Side-chain replacements in a nanobody against a Staphylococcaceae minor capsid protein

Target, the minor capsid protein (possibly a single domain of it): MIEDNLRLILIDNIDADMTWSVNHSTLKDDSVTVYNSGGDKPSSYEGVFESPQYQVIVKSSNYDKATDIANKIYHLLHKFSNERITVDYDTVQVDYKIYLITALHTPLLLGVNNDDVMEYSLNFKAEILKLSERLK

Starting binder, a 119-residue nanobody (VHH): QVQLVESGGGLVQAGGSLRLSCAASGYTSGITAMGWYRQAPGKERELVAGIFISSGNAYYADSVKGRFTISRDNAKNTVYLQMNSLKPEDTAVYYCAATVTVGRITVYWGQGTQVTVSS

This is the structural model for those sequences.
Amino acid sequence: MIEDNLRLILIDNIDADMTWSVNHSTLKDDSVTVYNSGGDKPSSYEGVFESPQYQVIVKSSNYDKATDIANKIYHLLHKFSNERITVDYDTVQVDYKIYLITALHTPLLLGVNNDDVMEYSLNFKAEILKLSERLK
Amino acid sequence: QVQLVESGGGLVQAGGSLRLSCAASGYTSGITAMGWYRQAPGKERELVAGIFISSGNAYYADSVKGRFTISRDNAKNTVYLQMNSLKPEDTAVYYCAATVTVGRITVYWGQGTQVTVSS
Repeated sequence: MIEDNLRLILIDNIDADMTWSVNHSTLKDDSVTVYNSGGDKPSSYEGVFESPQYQVIVKSSNYDKATDIANKIYHLLHKFSNERITVDYDTVQVDYKIYLITALHTPLLLGVNNDDVMEYSLNFKAEILKLSERLK
Repeated sequence: QVQLVESGGGLVQAGGSLRLSCAASGYTSGITAMGWYRQAPGKERELVAGIFISSGNAYYADSVKGRFTISRDNAKNTVYLQMNSLKPEDTAVYYCAATVTVGRITVYWGQGTQVTVSS
């Protein structure tokens, strides 16, 4: 999944003691989760240009930590460009090129929940090309 | 619904040039990318070049880099493929495609235009 590669990019570039996950609700505190928020399955046609959307949710009861990490993610991904990635599926490997990731807004404070955990939402649009696929 | 109309195909000698056009109509506000594919007889359809409408970022297949240029006129909802230094291997039906991303990814296809490169 492409969002798993986005998670790995974040982990590799942001030094923070957080749990990093994809596409499911995880821990209530000190967590970052990447969701595919852009809708349905990509087209099956090889070489199709896609513009998926992703949401990143940052949670921490340490308010300065939540804000710092949200801003670091924003600055890392906004205008992130020209990256080739390989995604492993069960029976195939698929190569993609990420042309550009653009933030749809600056980090959005959702508030502090009943457990005193601060939450930020970040939303991105990506320009992605499926380059090729290979049987394993 | 998006309709795509290709034009500019034809017969040209090797080393020559052609310019293809693809005009989009209908629900054009949802188009996020446009591109050109080609299919030679007995071969699979392959991506030649594509462009993202918002950024202008372009892709070229290795076989056409340096020879083909994709461009767009967003006011006319039209993309162009300038094909220079044409080779017999470029002979194919060229199809325009448009990607619409509104909740779903949908690809619309043109009818195709023939390009024939003679030696």

The site takes in target strand residues G47 to E50, Y99, L100, K125 and E127 to L129, plus loop residues G38, G39, S51 and P52. Numbering runs sequentially along each chain, not by an antibody scheme. Every structure and effect on binding described here is computed, not measured.

Each variant is built on the current lead and compared with it. Replacements are always in the binder, mostly referred to by their loop: CDR1, CDR2 or CDR3. The first lead is the starting nanobody, which cannot be placed reliably on the target, so its residues have no known partners.

Variant 1. What happens when CDR2 receives F52P and Y59F? Prediction: The variant scores below the starting design, and its placement stays uncertain. Proline removes an aromatic ring and constrains the backbone, while phenylalanine drops a hydroxyl, but no contacts are available to show which matters.

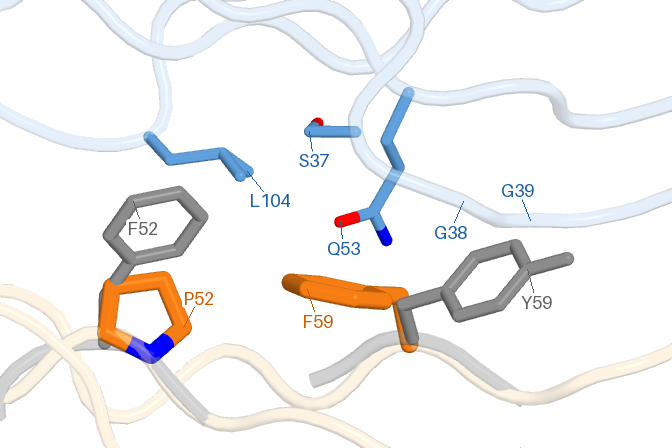
Y59F and F52P near target S37, G38, G39, Q53 and L104, with the old binder laid onto the new pose; old side chains are gray, new ones orange and target residues blue. Here and below, any dashes link polar atoms that lie close in one sampled model; a bond that most other predictions lack is treated as absent in the text.

Variant 2. How does F52Y fare alone, adding a hydroxyl to this CDR2 ring? Prediction: It underperforms in silico. Even this conservative replacement is disfavored, for reasons the unresolved binding mode cannot reveal.

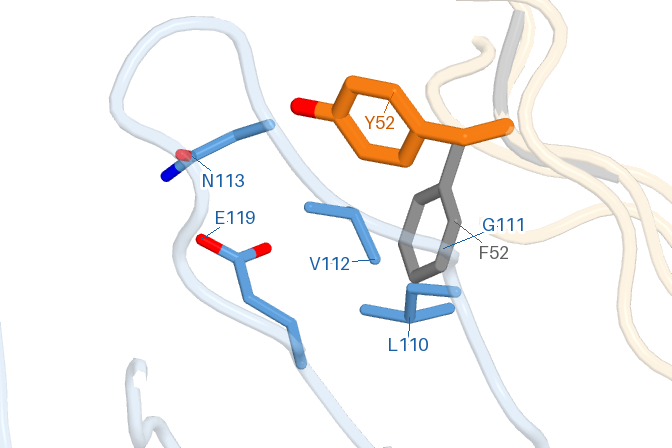
F52Y near target L110, G111, V112, N113 and E119, with the old binder laid onto the new pose.

Variant 3. What follows from S54P in CDR2 together with T99G in CDR3? Prediction: The pair is predicted to impair binding, and no dependable arrangement emerges. Both replacements remove a hydroxyl and alter backbone flexibility, though neither can be singled out.

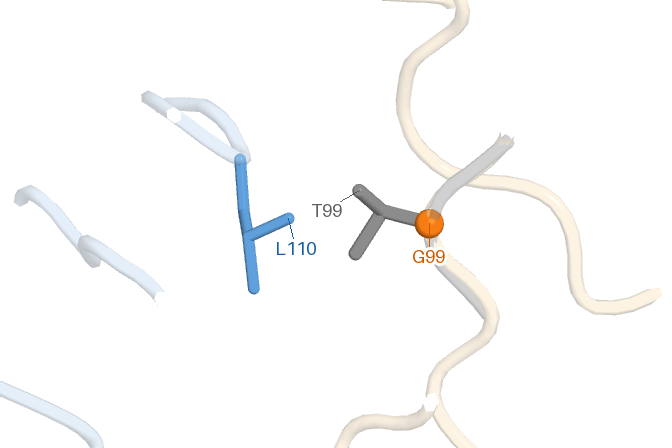
T99G near target L110, with the old binder laid onto the new pose.

Variant 4. N57V exchanges a polar CDR2 amide for a short, branched hydrophobic group. What is the effect? Prediction: It scores below the current lead. The nanobody still has no clear seat on the target, so valine alone does not anchor it.

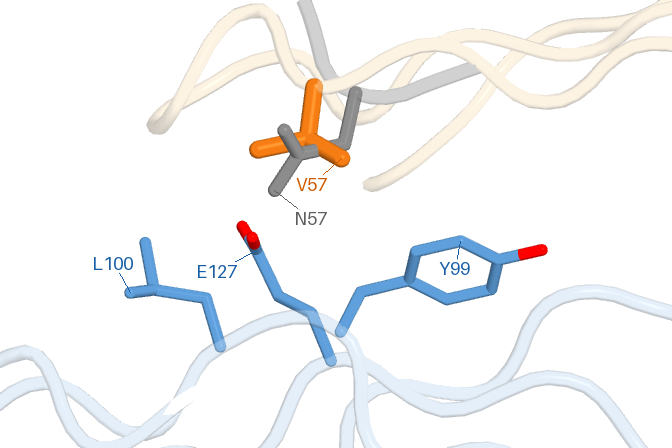
N57V beside target Y99, L100 and E127.

Variant 5. How does the binder respond to two new charges, Y59R in CDR2 and T101D in CDR3? Prediction: They are predicted to diminish binding. The complex remains too uncertain to tie the loss to either charge.

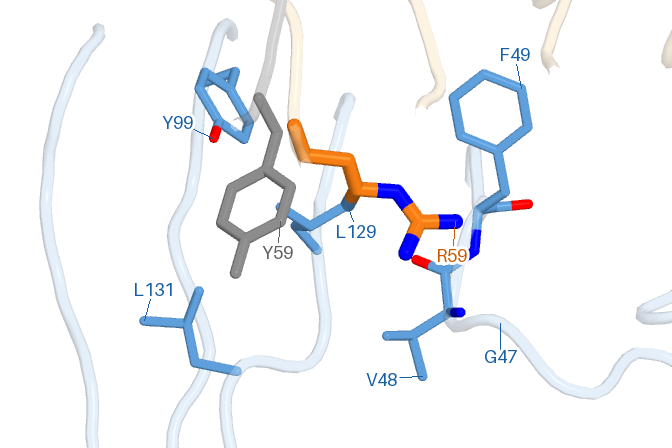
Y59R beside target G47, V48, F49, Y99, L129 and L131.

Variant 6. Y59I takes an aromatic ring out of CDR2, and V107Y puts one into CDR3. How does the trade work out? Prediction: The variant underperforms in silico, with no trustworthy contacts to explain why.

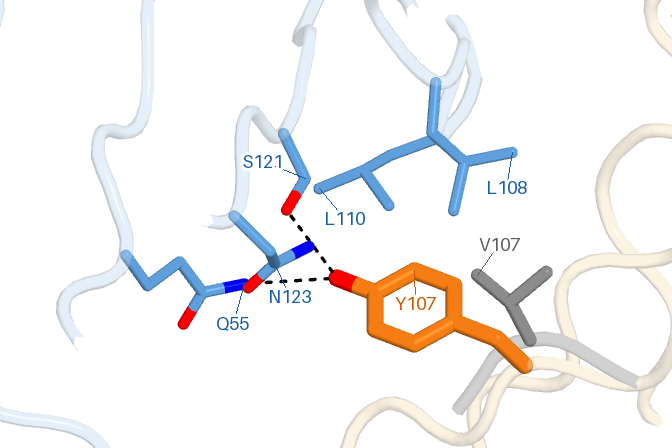
V107Y near target Q55, L108, L110, S121 and N123, with the old binder laid onto the new pose.

Variant 7. What comes of enlarging two residues, with G50Y in CDR2 and V107I in CDR3? Prediction: The combination is predicted to impair binding. Tyrosine needs far more room than glycine, but with the docking unsettled, crowding is only a guess.

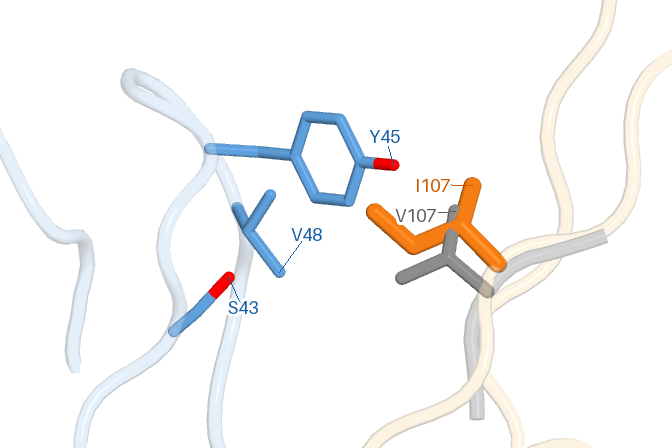
V107I beside target S43, Y45 and V48.

Variant 8. How does F52Y in CDR2 behave alongside T32G, which removes a CDR1 side chain? Prediction: The variant scores below the current lead, again without a reliable placement. F52Y is already disfavored alone, so little can be learned about the glycine.

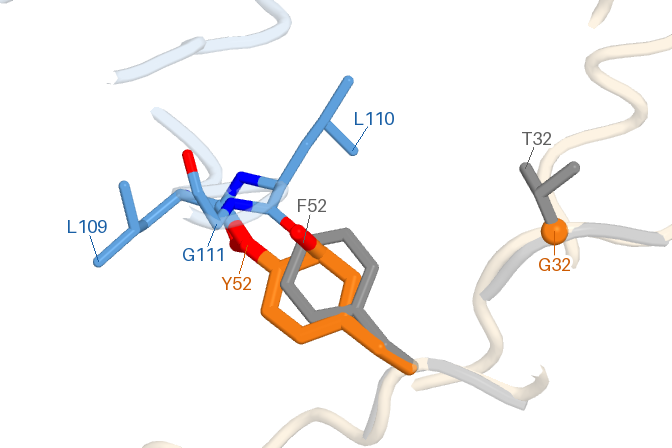
F52Y and T32G near target L109, L110 and G111, with the old binder laid onto the new pose.

Variant 9. What do the neighboring CDR2 replacements N57L and A58V do? Prediction: They are predicted to boost binding greatly, and the variant becomes the current lead. The nanobody now takes up a defined position, with binder L57 resting against target Y99 and binder V58 just grazing it. Leucine reaches farther than the valine of variant 4 and plausibly covers the tyrosine ring better. Neither replacement is tested alone, however, so the credit belongs to the pair.

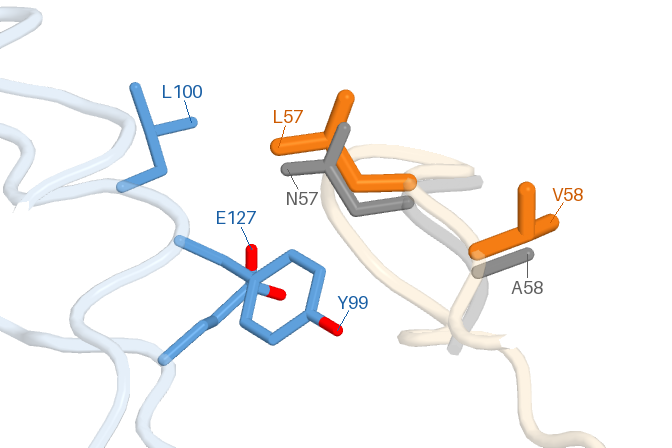
N57L and A58V beside target Y99, L100 and E127.

Variant 10. In the current lead, binder F52 in CDR2 nestles among target F49, Y99, E127 and I128, while binder R104 in CDR3 only brushes target D40. What happens with F52V and R104N? Prediction: The variant scores far below the lead, and the defined binding mode is lost. Valine probably cannot fill the space the ring occupies between several target residues. Removing a positive charge near target D40 may also contribute.

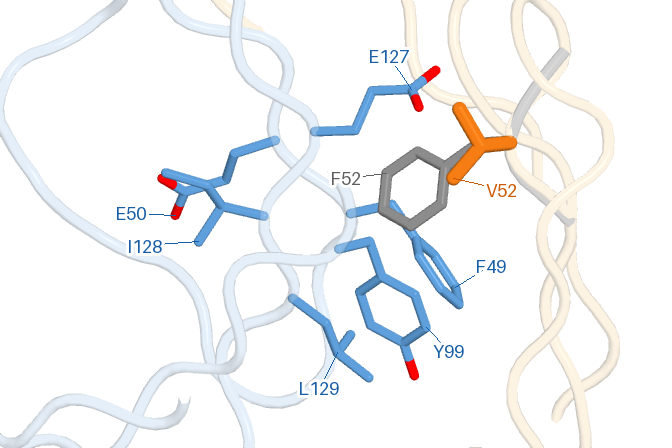
F52V near target F49, E50, Y99, E127, I128 and L129, with the variant laid onto the earlier design's pose.

Variant 11. Binder I105 in CDR3 lies against target E50. What does I105T do? Prediction: It is predicted to improve binding and is carried forward in the new lead. Binder T105 keeps the contact with target E50. A smaller, polar side chain is probably a better neighbor for a carboxylate than pure hydrocarbon, although no new hydrogen bond appears.

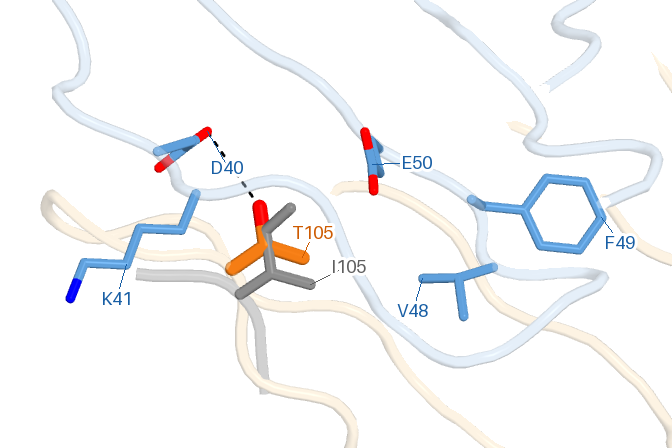
I105T beside target D40, K41, V48, F49 and E50.

Variant 12. Binder S55 in CDR2 hydrogen-bonds to target E127 through both backbone and side chain, and binder G103 in CDR3 skims target G38, G39 and D40. How do S55F and G103F fare? Prediction: They are predicted to diminish binding sharply, leaving no credible placement. Phenylalanine cannot supply the serine's hydroxyl bond, and a ring in place of glycine may crowd the target loop. Either could account for the loss.

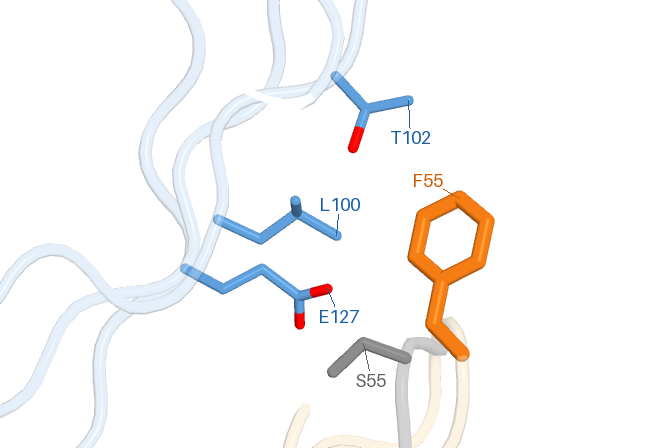
S55F beside target L100, T102 and E127.

Variant 13. Binder Y59 in CDR2 leans on target F49 and L129, and binder T105 in CDR3 on target E50. What results from Y59I with T105Y? Prediction: The variant underperforms by a wide margin in silico and no longer docks convincingly. Isoleucine may cover the hydrophobic patch less well than a flat ring, and tyrosine may be too bulky beside target E50. The two effects cannot be separated.

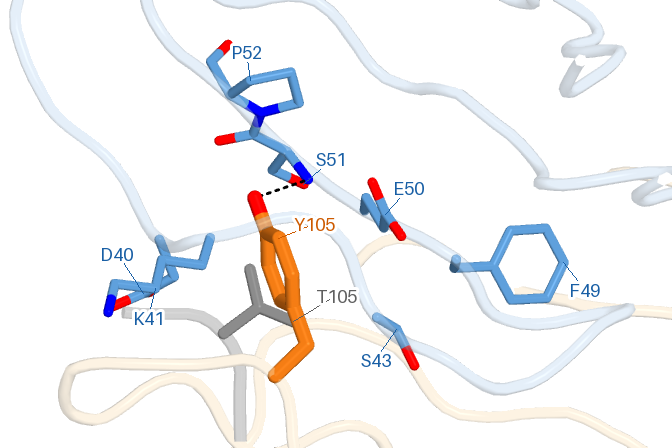
T105Y beside target D40, K41, S43, F49, E50, S51 and P52.

Variant 14. Binder T106 in CDR3 has no lasting partner on the target. What is the effect of T106I? Prediction: It scores about level with the current lead, which is retained. Isoleucine finds no consistent partner either, so this position likely faces away from the interface.

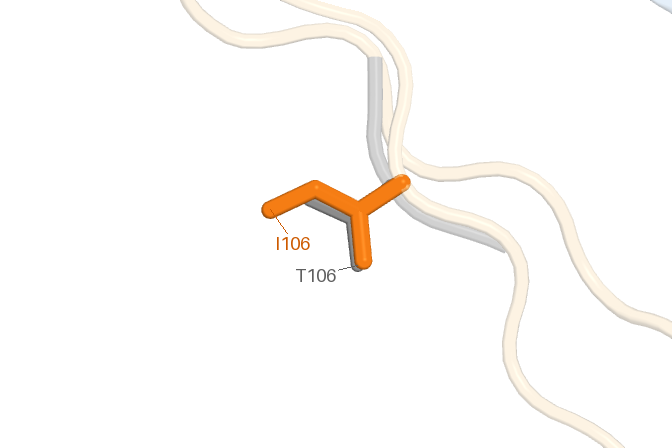
T106I, with no target residue close enough to be drawn.

Variant 15. Binder V58 in CDR2 grazes target Y99, and binder T101 in CDR3 lightly meets target D40 and S51. What do V58T and T101S change? Prediction: Computed binding is essentially unchanged, and neither is kept. Binder T58 still grazes target Y99, while binder S101 sits against target S51 and hydrogen-bonds to its backbone. Both positions seem to tolerate these similar shapes, unless a gain and a loss cancel. An extra hydrogen bond need not bring a net benefit.

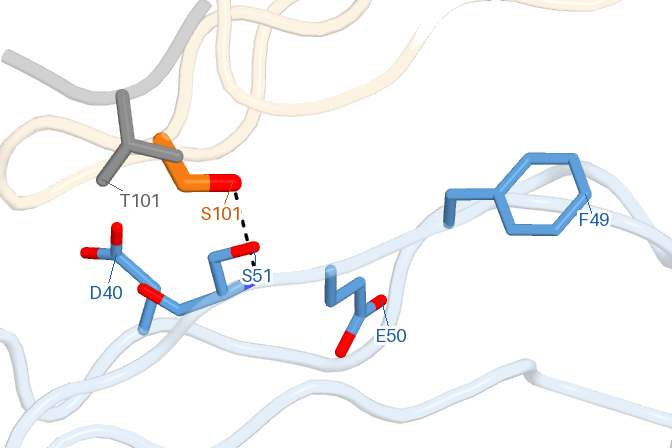
T101S beside target D40, F49, E50 and S51.

Variant 16. Binder S54 in CDR2 hydrogen-bonds to target K125, and binder R104 in CDR3 brushes target D40. How does S54R with R104H compare? Prediction: The pair is predicted to impair binding. Binder R54 loses the hydrogen bond and makes only glancing contact with target T102, L104, K125 and E127. Binder H104 skims target K41 instead of D40, and binder T99 gains contact with target F49. Arginine beside a lysine is a plausible liability, as is the reduced charge near the aspartate.

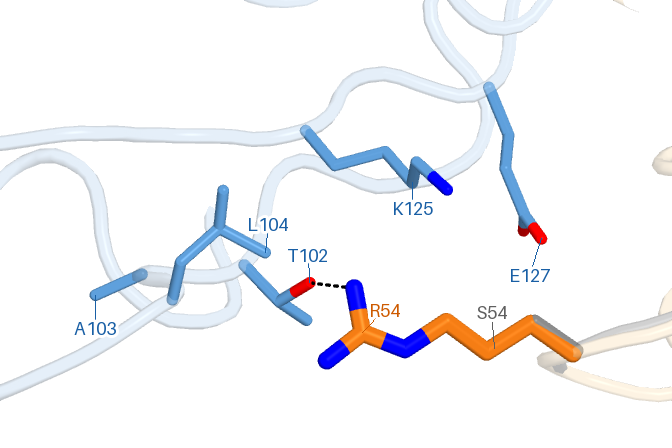
S54R beside target T102, A103, L104, K125 and E127.

Variant 17. Binder T32 in CDR1 touches and hydrogen-bonds to target S51, and binder T99 in CDR3 hydrogen-bonds to the backbone of target F49. What follows from T32V and T99S? Prediction: The variant outperforms the current lead in silico and takes its place. Binder V32 gives up the hydrogen bond but stays against target S51. Binder S99 keeps its backbone bond and now also fits against target F49. Shedding a methyl group may let CDR3 settle closer to that strand, though the gain cannot be assigned to one replacement.

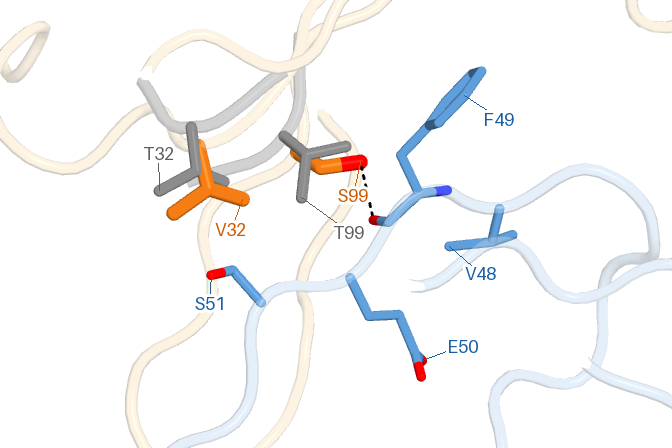
T32V and T99S beside target V48, F49, E50 and S51.

Variant 18. In CDR2, binder S55 makes its backbone and side-chain hydrogen bonds to target E127, and binder Y59 covers target F49 and L129. What do S55T and Y59F do? Prediction: The variant scores below the current lead and is set aside. Binder T55 presses against target E127 and keeps the side-chain bond, but the backbone bond disappears. Binder F59 retains both partners, and binder L57 gains contact with target L100. The added methyl may disturb the geometry at position 55, although the missing tyrosine hydroxyl could matter too.

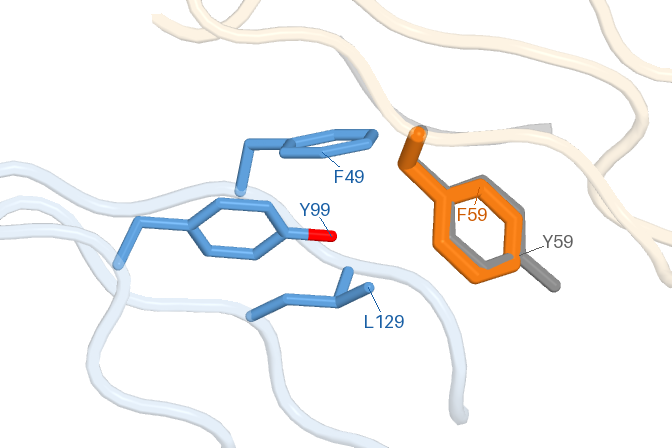
Y59F beside target F49, Y99 and L129.

The best design overall is variant 17, carrying T32V, N57L, A58V, T99S and I105T. It scores far above the start, and its modelled interface is moderately confident.

Final binder: QVQLVESGGGLVQAGGSLRLSCAASGYTSGIVAMGWYRQAPGKERELVAGIFISSGLVYYADSVKGRFTISRDNAKNTVYLQMNSLKPEDTAVYYCAASVTVGRTTVYWGQGTQVTVSS

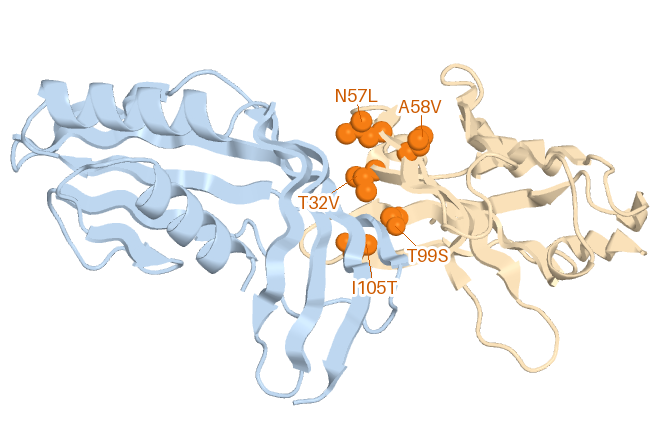
The whole final complex, with the target pale blue, the binder pale orange and side chains that differ from the start as orange spheres.

The predictions favor a binder that covers the hydrophobic patch formed by target F49, Y99, I128 and L129. Binder F52 and Y59 supply aromatic rings, and L57, introduced with V58, supplies an aliphatic side chain against target Y99. Binder A33 and framework L47 also meet target F49, while binder V107 meets target V48. These three contacts appear in the final model, but their individual value is untested.

Around the patch, the predictions favor compact side chains, mostly with hydroxyls. Binder S54 bonds to target K125, S55 to target E127, and S99 and T101 to the backbone of target F49 and S51. Framework Y37 adds a bond to the backbone of target G47. Beside target E50, threonine is preferred to isoleucine at binder position 105, and binder V32 meets target S51 without needing a hydrogen bond.

The changes to avoid, by these predictions, are removing the rings at binder positions 52 and 59, enlarging the serines at 54 and 55, and putting bulky aromatics at 103 or 105. Most of these warnings rest on paired replacements, so they mark likely risks rather than isolated causes.